# Minibinder variants against sulfhydryl light chain

The target is a eukaryotic sulfhydryl light chain.

Target sequence: MDNLSEEQIAEMREIFSLFDKDCDGYVDVRELGKVLRSMGMNPTEVEIEDLINQYRDVDENDEEFEDGKLDFTEVMKILATKAKEPPETEEYLREAFRAFDKDGSGNITLIELRQIMTNHGEKLSDEEVAEMIQEADDGKGEVHYEDFVKLILSK

Starting binder: SREELRERLKERVYERVDTEEIKRVVMEALRRSGHAEEFSDEWIDSLLDVIIDRFAGVEGPSDYALRMVIESVLIGFIAVIIKWAEARRRGRSR

Structure prediction before any mutation:
């Protein structure tokens, strides 16, 4: 997510430095909530814990995040992932599909999409659901939901 | 049986998350955005059940984190439906 200007990045670096008390380029993970709030987010403590655990699971090579500190790049990745203002709702919609996507493939099946949409047909007519399925189909019976989200938002 | 196991795992998700609270949060969001009349309680229950079934057997997250993820997925899918319906009916006149 590189919709941030150089000025915005510099401002976020200044905020980060306020929490980098040792001036060693790192902030304590326990400060993560304060850092994110200073950058305009409002995470709960449980959301912060889940973010930290999710970040650690990215690297099973016995890794560095066990020491409870984050550098600026890691904080910016977290901010880009969990920003309070999702970019024009695209990431918000994508993250819903991503949480639903068991294997992390970037796809869901047409059967799954149909279940999501058809079980609620009162909002969409049968023709509208069929149109959605047809437009979402990648030709293999799957939906690449990042493309699908972009399609929805482009309308 | 395998069907019984899946029903138990699904039941465990229902025990771990307060689905009535999730629905109250979602309905309030829909009310504030002007969409509450478009989505019946039964409709939301049906979608929520699909989402919960997907999370059957998931043990890693805390009960609170699991609830937040399920709630977020529900809101996100509802938003997809709203955006699609609006785009099809009136949203592309720019």

None of these binders has been made or assayed, so all structures and effects on binding are computed predictions.

## Helix 4 and the loop before it

The first variant puts methionine in place of the binder's Pro61 and arginine in place of Val69, and is predicted to improve binding. Loop position 61 has no lasting target contact with either side chain. On helix 4, valine grazes the target's Ala99, while the longer arginine also brushes Glu95 and Arg98. The binder shifts, bringing its Ile51 against target Phe100. That repositioning may help, but neither edit can be credited alone. This variant becomes the reference, on which further edits are made.

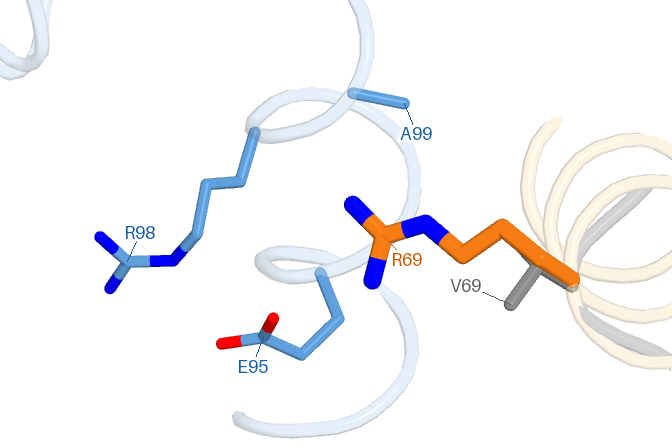
Arginine (orange) in place of Val69 (gray), with target Glu95, Arg98 and Ala99 in blue and the old binder overlaid on the new pose. Throughout, dashed lines are the polar contacts of just the one model drawn; the discussion ignores those that don't recur across predictions.

Leucine in place of Phe77, together with valine in place of Ile81, is predicted to impair binding. Both sit on helix 4. Leucine meets the same target residues as the ring (Ala96, Phe97, Phe100 and Ile116), while valine keeps target Lys123 and Leu124 but loses Met117. The smaller side chains probably fill this hydrophobic surface less well, though either could be responsible. Both edits are dropped.

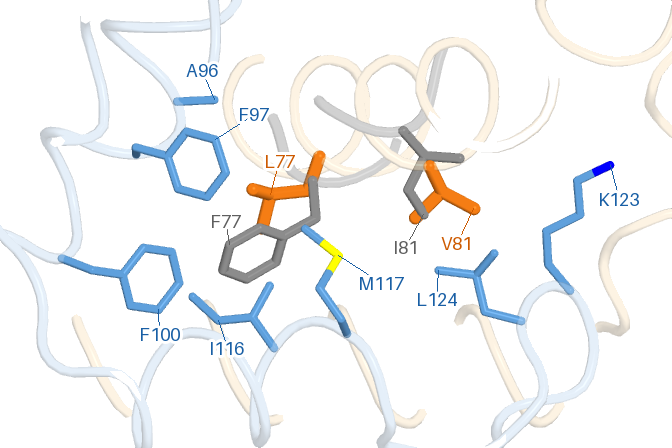
Leucine in place of Phe77 and valine in place of Ile81, with target Phe97, Phe100, Met117 and Leu124.

## Helices 2 and 3

With leucine in place of Val50, predicted binding stays about the same. This helix 3 valine rests against the target's Phe100 and Gln115, and leucine extends to Ile116 too. The extra hydrophobic contact brings no evident benefit, so valine stays.

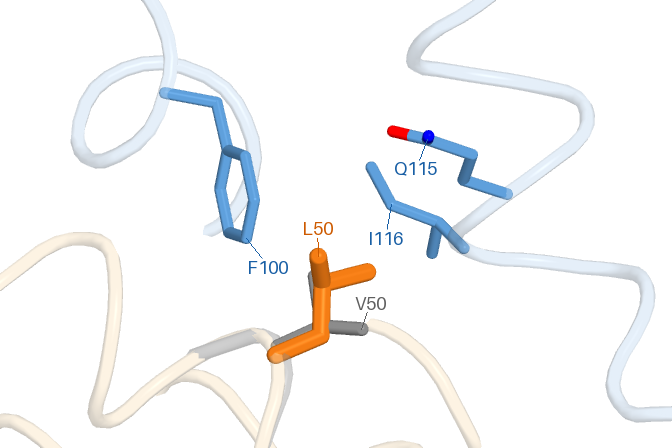
Leucine in place of Val50, overlaid beside target Phe100, Gln115 and Ile116.

Asparagine in place of Arg32 and phenylalanine in place of Ser33 are predicted to make little difference to binding. Neither helix 2 position holds a target contact before or after, so the new ring apparently has nothing to settle against. The reference is unchanged.

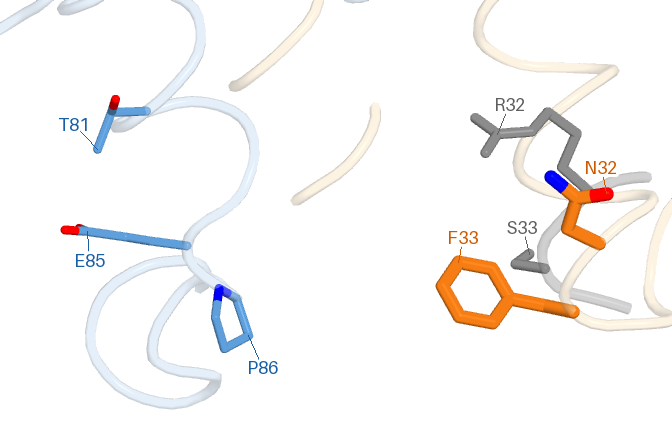
Asparagine in place of Arg32 and phenylalanine in place of Ser33, with target Thr81, Glu85 and Pro86.

Threonine in place of Arg54, on helix 3, leaves predicted binding level and is not kept. Arginine lies along the target's Phe100 and Lys102 and hydrogen-bonds to the backbone of Ala99. Threonine retains Phe100 and makes a backbone hydrogen bond with Lys102, perhaps an even trade.

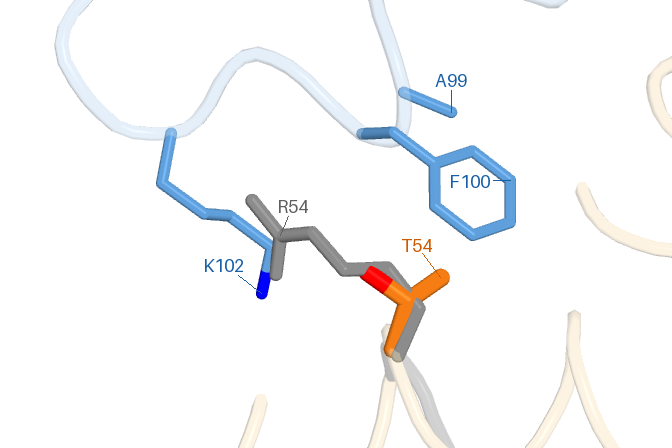
Threonine in place of Arg54, overlaid beside target Ala99, Phe100 and Lys102.

A variant combining arginine in place of Glu21 with leucine in place of Val50 is predicted to bind much like the reference. The charge reversal on helix 2 involves no steady target contact, and leucine again adds target Ile116 to Phe100 and Gln115. Neither edit carries forward.

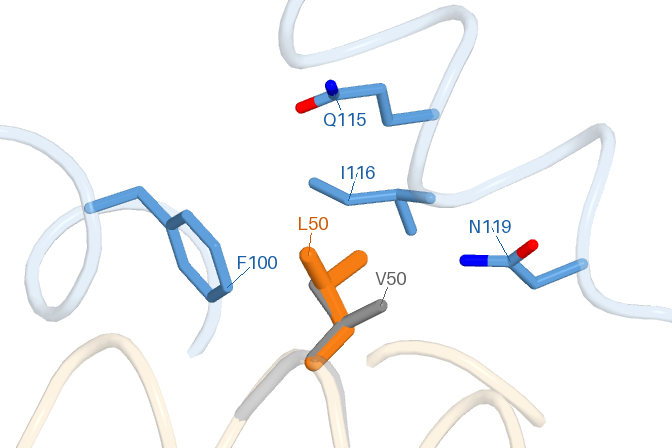
Leucine in place of Val50, overlaid near target Phe100, Gln115, Ile116 and Asn119.

## The target-facing side of helix 4

Arginine in place of Ala85 is predicted to improve binding. Alanine makes no lasting contact, whereas arginine forms a salt bridge with the target's Glu128 and a hydrogen bond to the backbone of its Lys123. Nearby, binder Trp84 gains a hydrogen bond to target Glu135 and a contact with Ile152. A long, positive side chain likely suits this acidic stretch of the target. The variant becomes the reference.

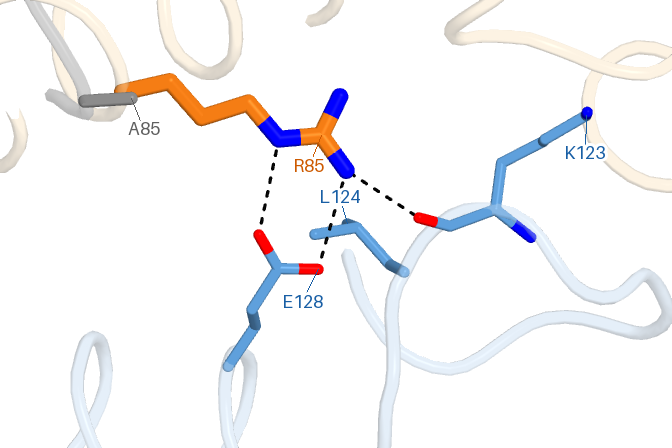
Arginine in place of Ala85, with target Lys123, Leu124 and Glu128.

Threonine in place of Ser46 plus tryptophan in place of Phe77 has no clear effect on predicted binding. On helix 3, threonine still touches target Asn119 but loses serine's hydrogen bonds to Asn119 and the His120 backbone. Tryptophan keeps phenylalanine's partners, adds target Leu113 and Met117, and hydrogen-bonds to the backbone of Ala96. The pocket seems to accept a larger ring, and gains there may cancel losses at position 46. The pair is set aside.

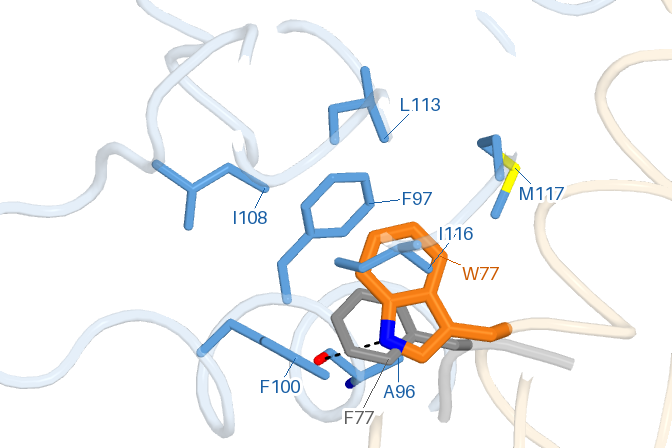
Tryptophan in place of Phe77, among target Ala96, Phe97, Phe100, Leu113, Ile116 and Met117.

## The rim near target Lys123 and Lys155

Isoleucine in place of Glu38 and arginine in place of Phe39 are predicted to neither improve nor impair binding. Both original loop residues only skim the target's Lys123. Isoleucine sits more firmly against it, while arginine loses touch. These side chains appear to contribute little, and the reference stands.

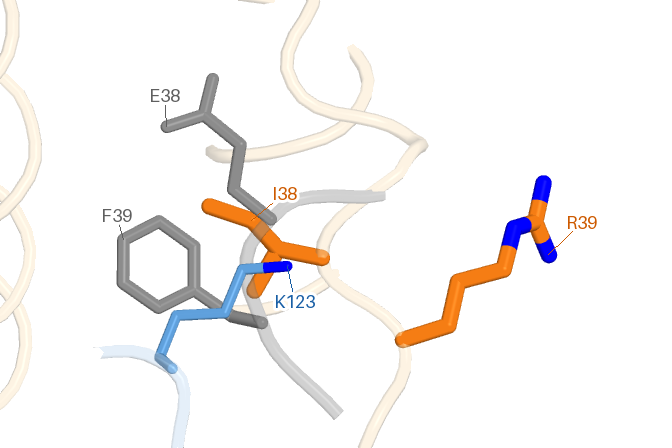
Isoleucine in place of Glu38 and arginine in place of Phe39, overlaid beside target Lys123.

Predicted binding also holds steady with arginine in place of Glu21 and leucine in place of Arg90. Position 21 loses a faint contact with target Asn3, and position 90, late in helix 4, lets go of target Lys155. Both peripheral contacts look dispensable. Neither edit is retained.

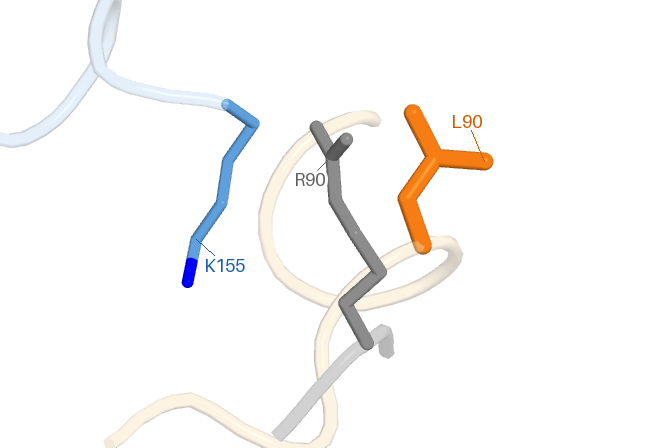
Leucine in place of Arg90, with target Lys155.

## Around target Tyr92 and Phe100

Threonine in place of Arg69, paired with arginine in place of Ile75, is predicted to leave binding much as it is. On helix 4, Arg69 now just brushes target Gly40, and threonine has no steady partner. Position 75 trades isoleucine's contact with target Pro87 for a light touch on Tyr92. Neither replaced side chain seems essential, though the edits could offset each other. The reference remains.

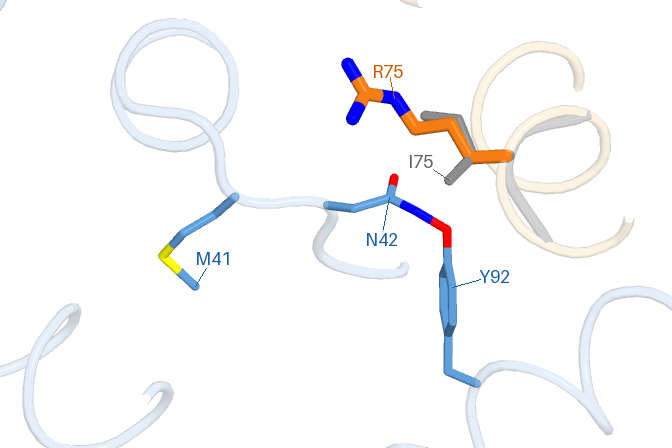
Arginine in place of Ile75, overlaid near target Met41, Asn42 and Tyr92.

Leucine in place of Val50, now in the reference containing Arg85, again gives no appreciable change in predicted binding. Valine here touches only target Phe100, and leucine adds Gln115 and Ile116. Valine apparently covers what matters, and it is kept.

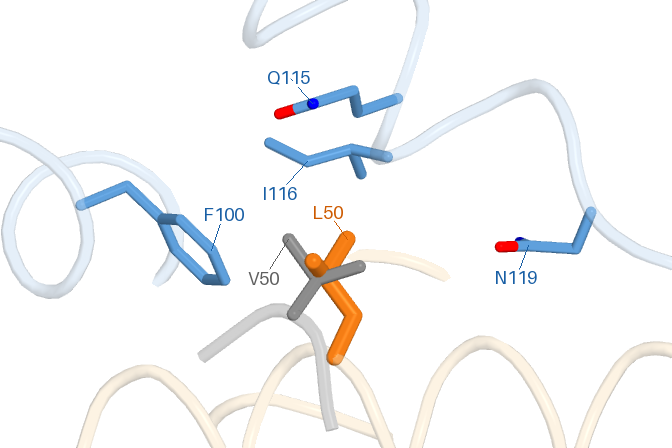
Leucine in place of Val50, with target Phe100, Gln115, Ile116 and Asn119.

With isoleucine in place of Val25 and valine in place of Arg54, binding is predicted to be similar to the reference. Position 25, on helix 2, stays out of contact. Val54 gives up target Ala99 and Lys102 but still leans on Phe100, as arginine and threonine do, which suggests that arginine's hydrogen bond is optional. The edits are not adopted.

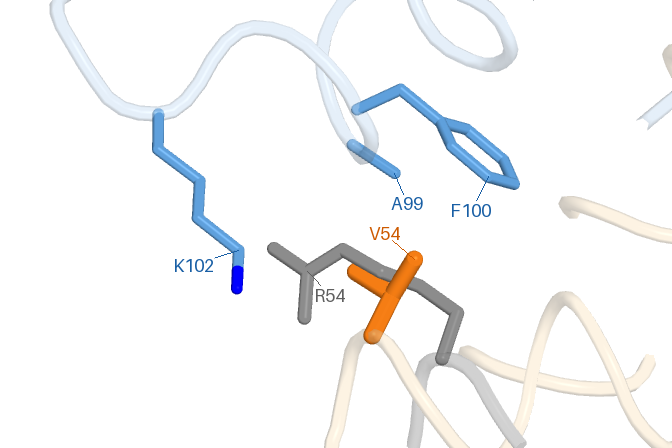
Valine in place of Arg54, with target Ala99, Phe100 and Lys102.

Glycine in place of Ile75 is predicted to improve binding. Isoleucine's contact with target Pro87 disappears, and glycine only grazes Tyr92. One helical turn along, binder Ala79 moves from target Pro87 to Tyr92. Removing the side chain may let helix 4 settle in a way that bulky isoleucine and arginine do not. Glycine usually destabilizes a helix, however, and the contacts explain the gain only in part. This variant becomes the reference.

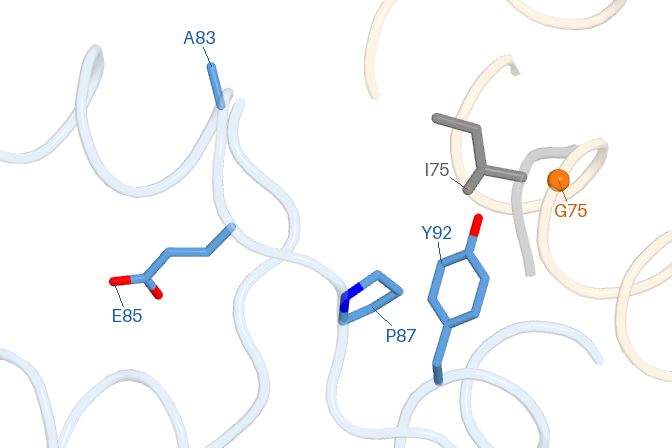
Glycine in place of Ile75, with target Ala83, Glu85, Pro87 and Tyr92.

Leucine in place of both Ala65 and Phe77 is predicted to impair binding, and the variant is dropped. Early in helix 4, position 65 loses alanine's slight contacts with target Ser38 and Gly40. Leu77 keeps the ring's partners, but binder Ile51 parts from target Phe100, and binder Val73 from target Ala96. Both variants containing Leu77 fare worse, which points to the missing aromatic ring, although neither isolates that edit.

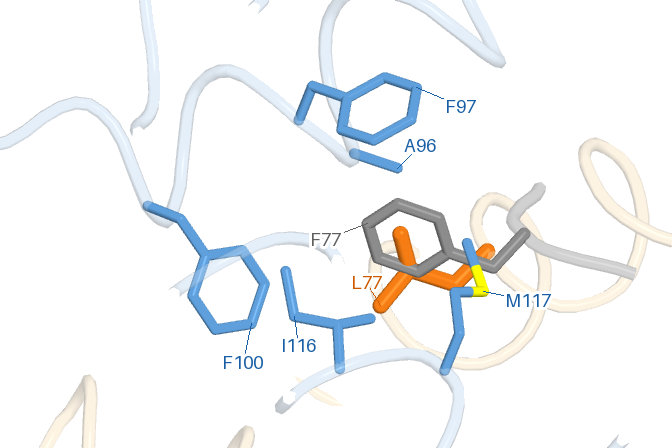
Leucine in place of Phe77, among target Ala96, Phe97, Phe100, Ile116 and Met117.

## The whole interface

The best design carries Met61, Arg69, Gly75 and Arg85, and is predicted to bind far better than the starting binder.

Final sequence: SREELRERLKERVYERVDTEEIKRVVMEALRRSGHAEEFSDEWIDSLLDVIIDRFAGVEGMSDYALRMRIESVLGGFIAVIIKWREARRRGRSR

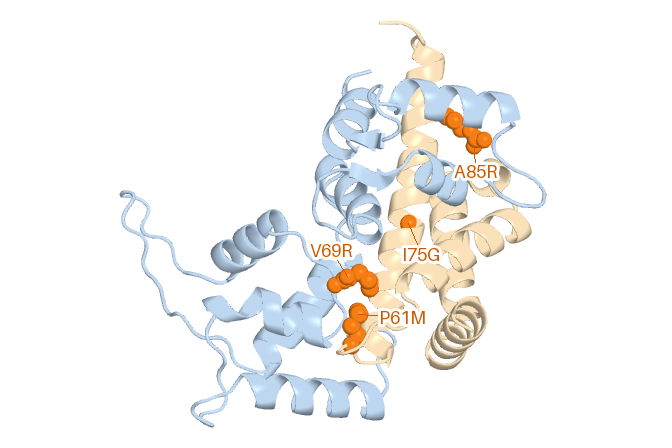
The final complex, with the target pale blue, the binder pale orange and side chains that differ from the start as orange spheres.

The predictions favor a hydrophobic face on binder helix 4. Position 77 appears to need an aromatic ring against target Phe97, Phe100 and Ile116. Binder Val80, Ile81 and Trp84 extend that face across target Leu93, Met117, Leu124 and Met132, though none is varied alone. On helix 3, binder Trp43 meets the target loop around His120, Leu47 meets target Ile116, and positions 50, 51 and 54 cover target Phe100. Valine suffices at 50, and 54 tolerates smaller side chains.

Beside this core, the predictions favor arginine at binder position 85, which joins Arg88 and Arg92 in pairing with the target's Glu128 and Glu131 patch, and glycine at 75, facing target Tyr92. Binder Met61 and Arg69 are supported only as a pair. The main thing to avoid is shrinking the core side chains, especially Phe77, while extra bulk at 50 and the edits tried on helix 2 and the loop after it bring no predicted gain.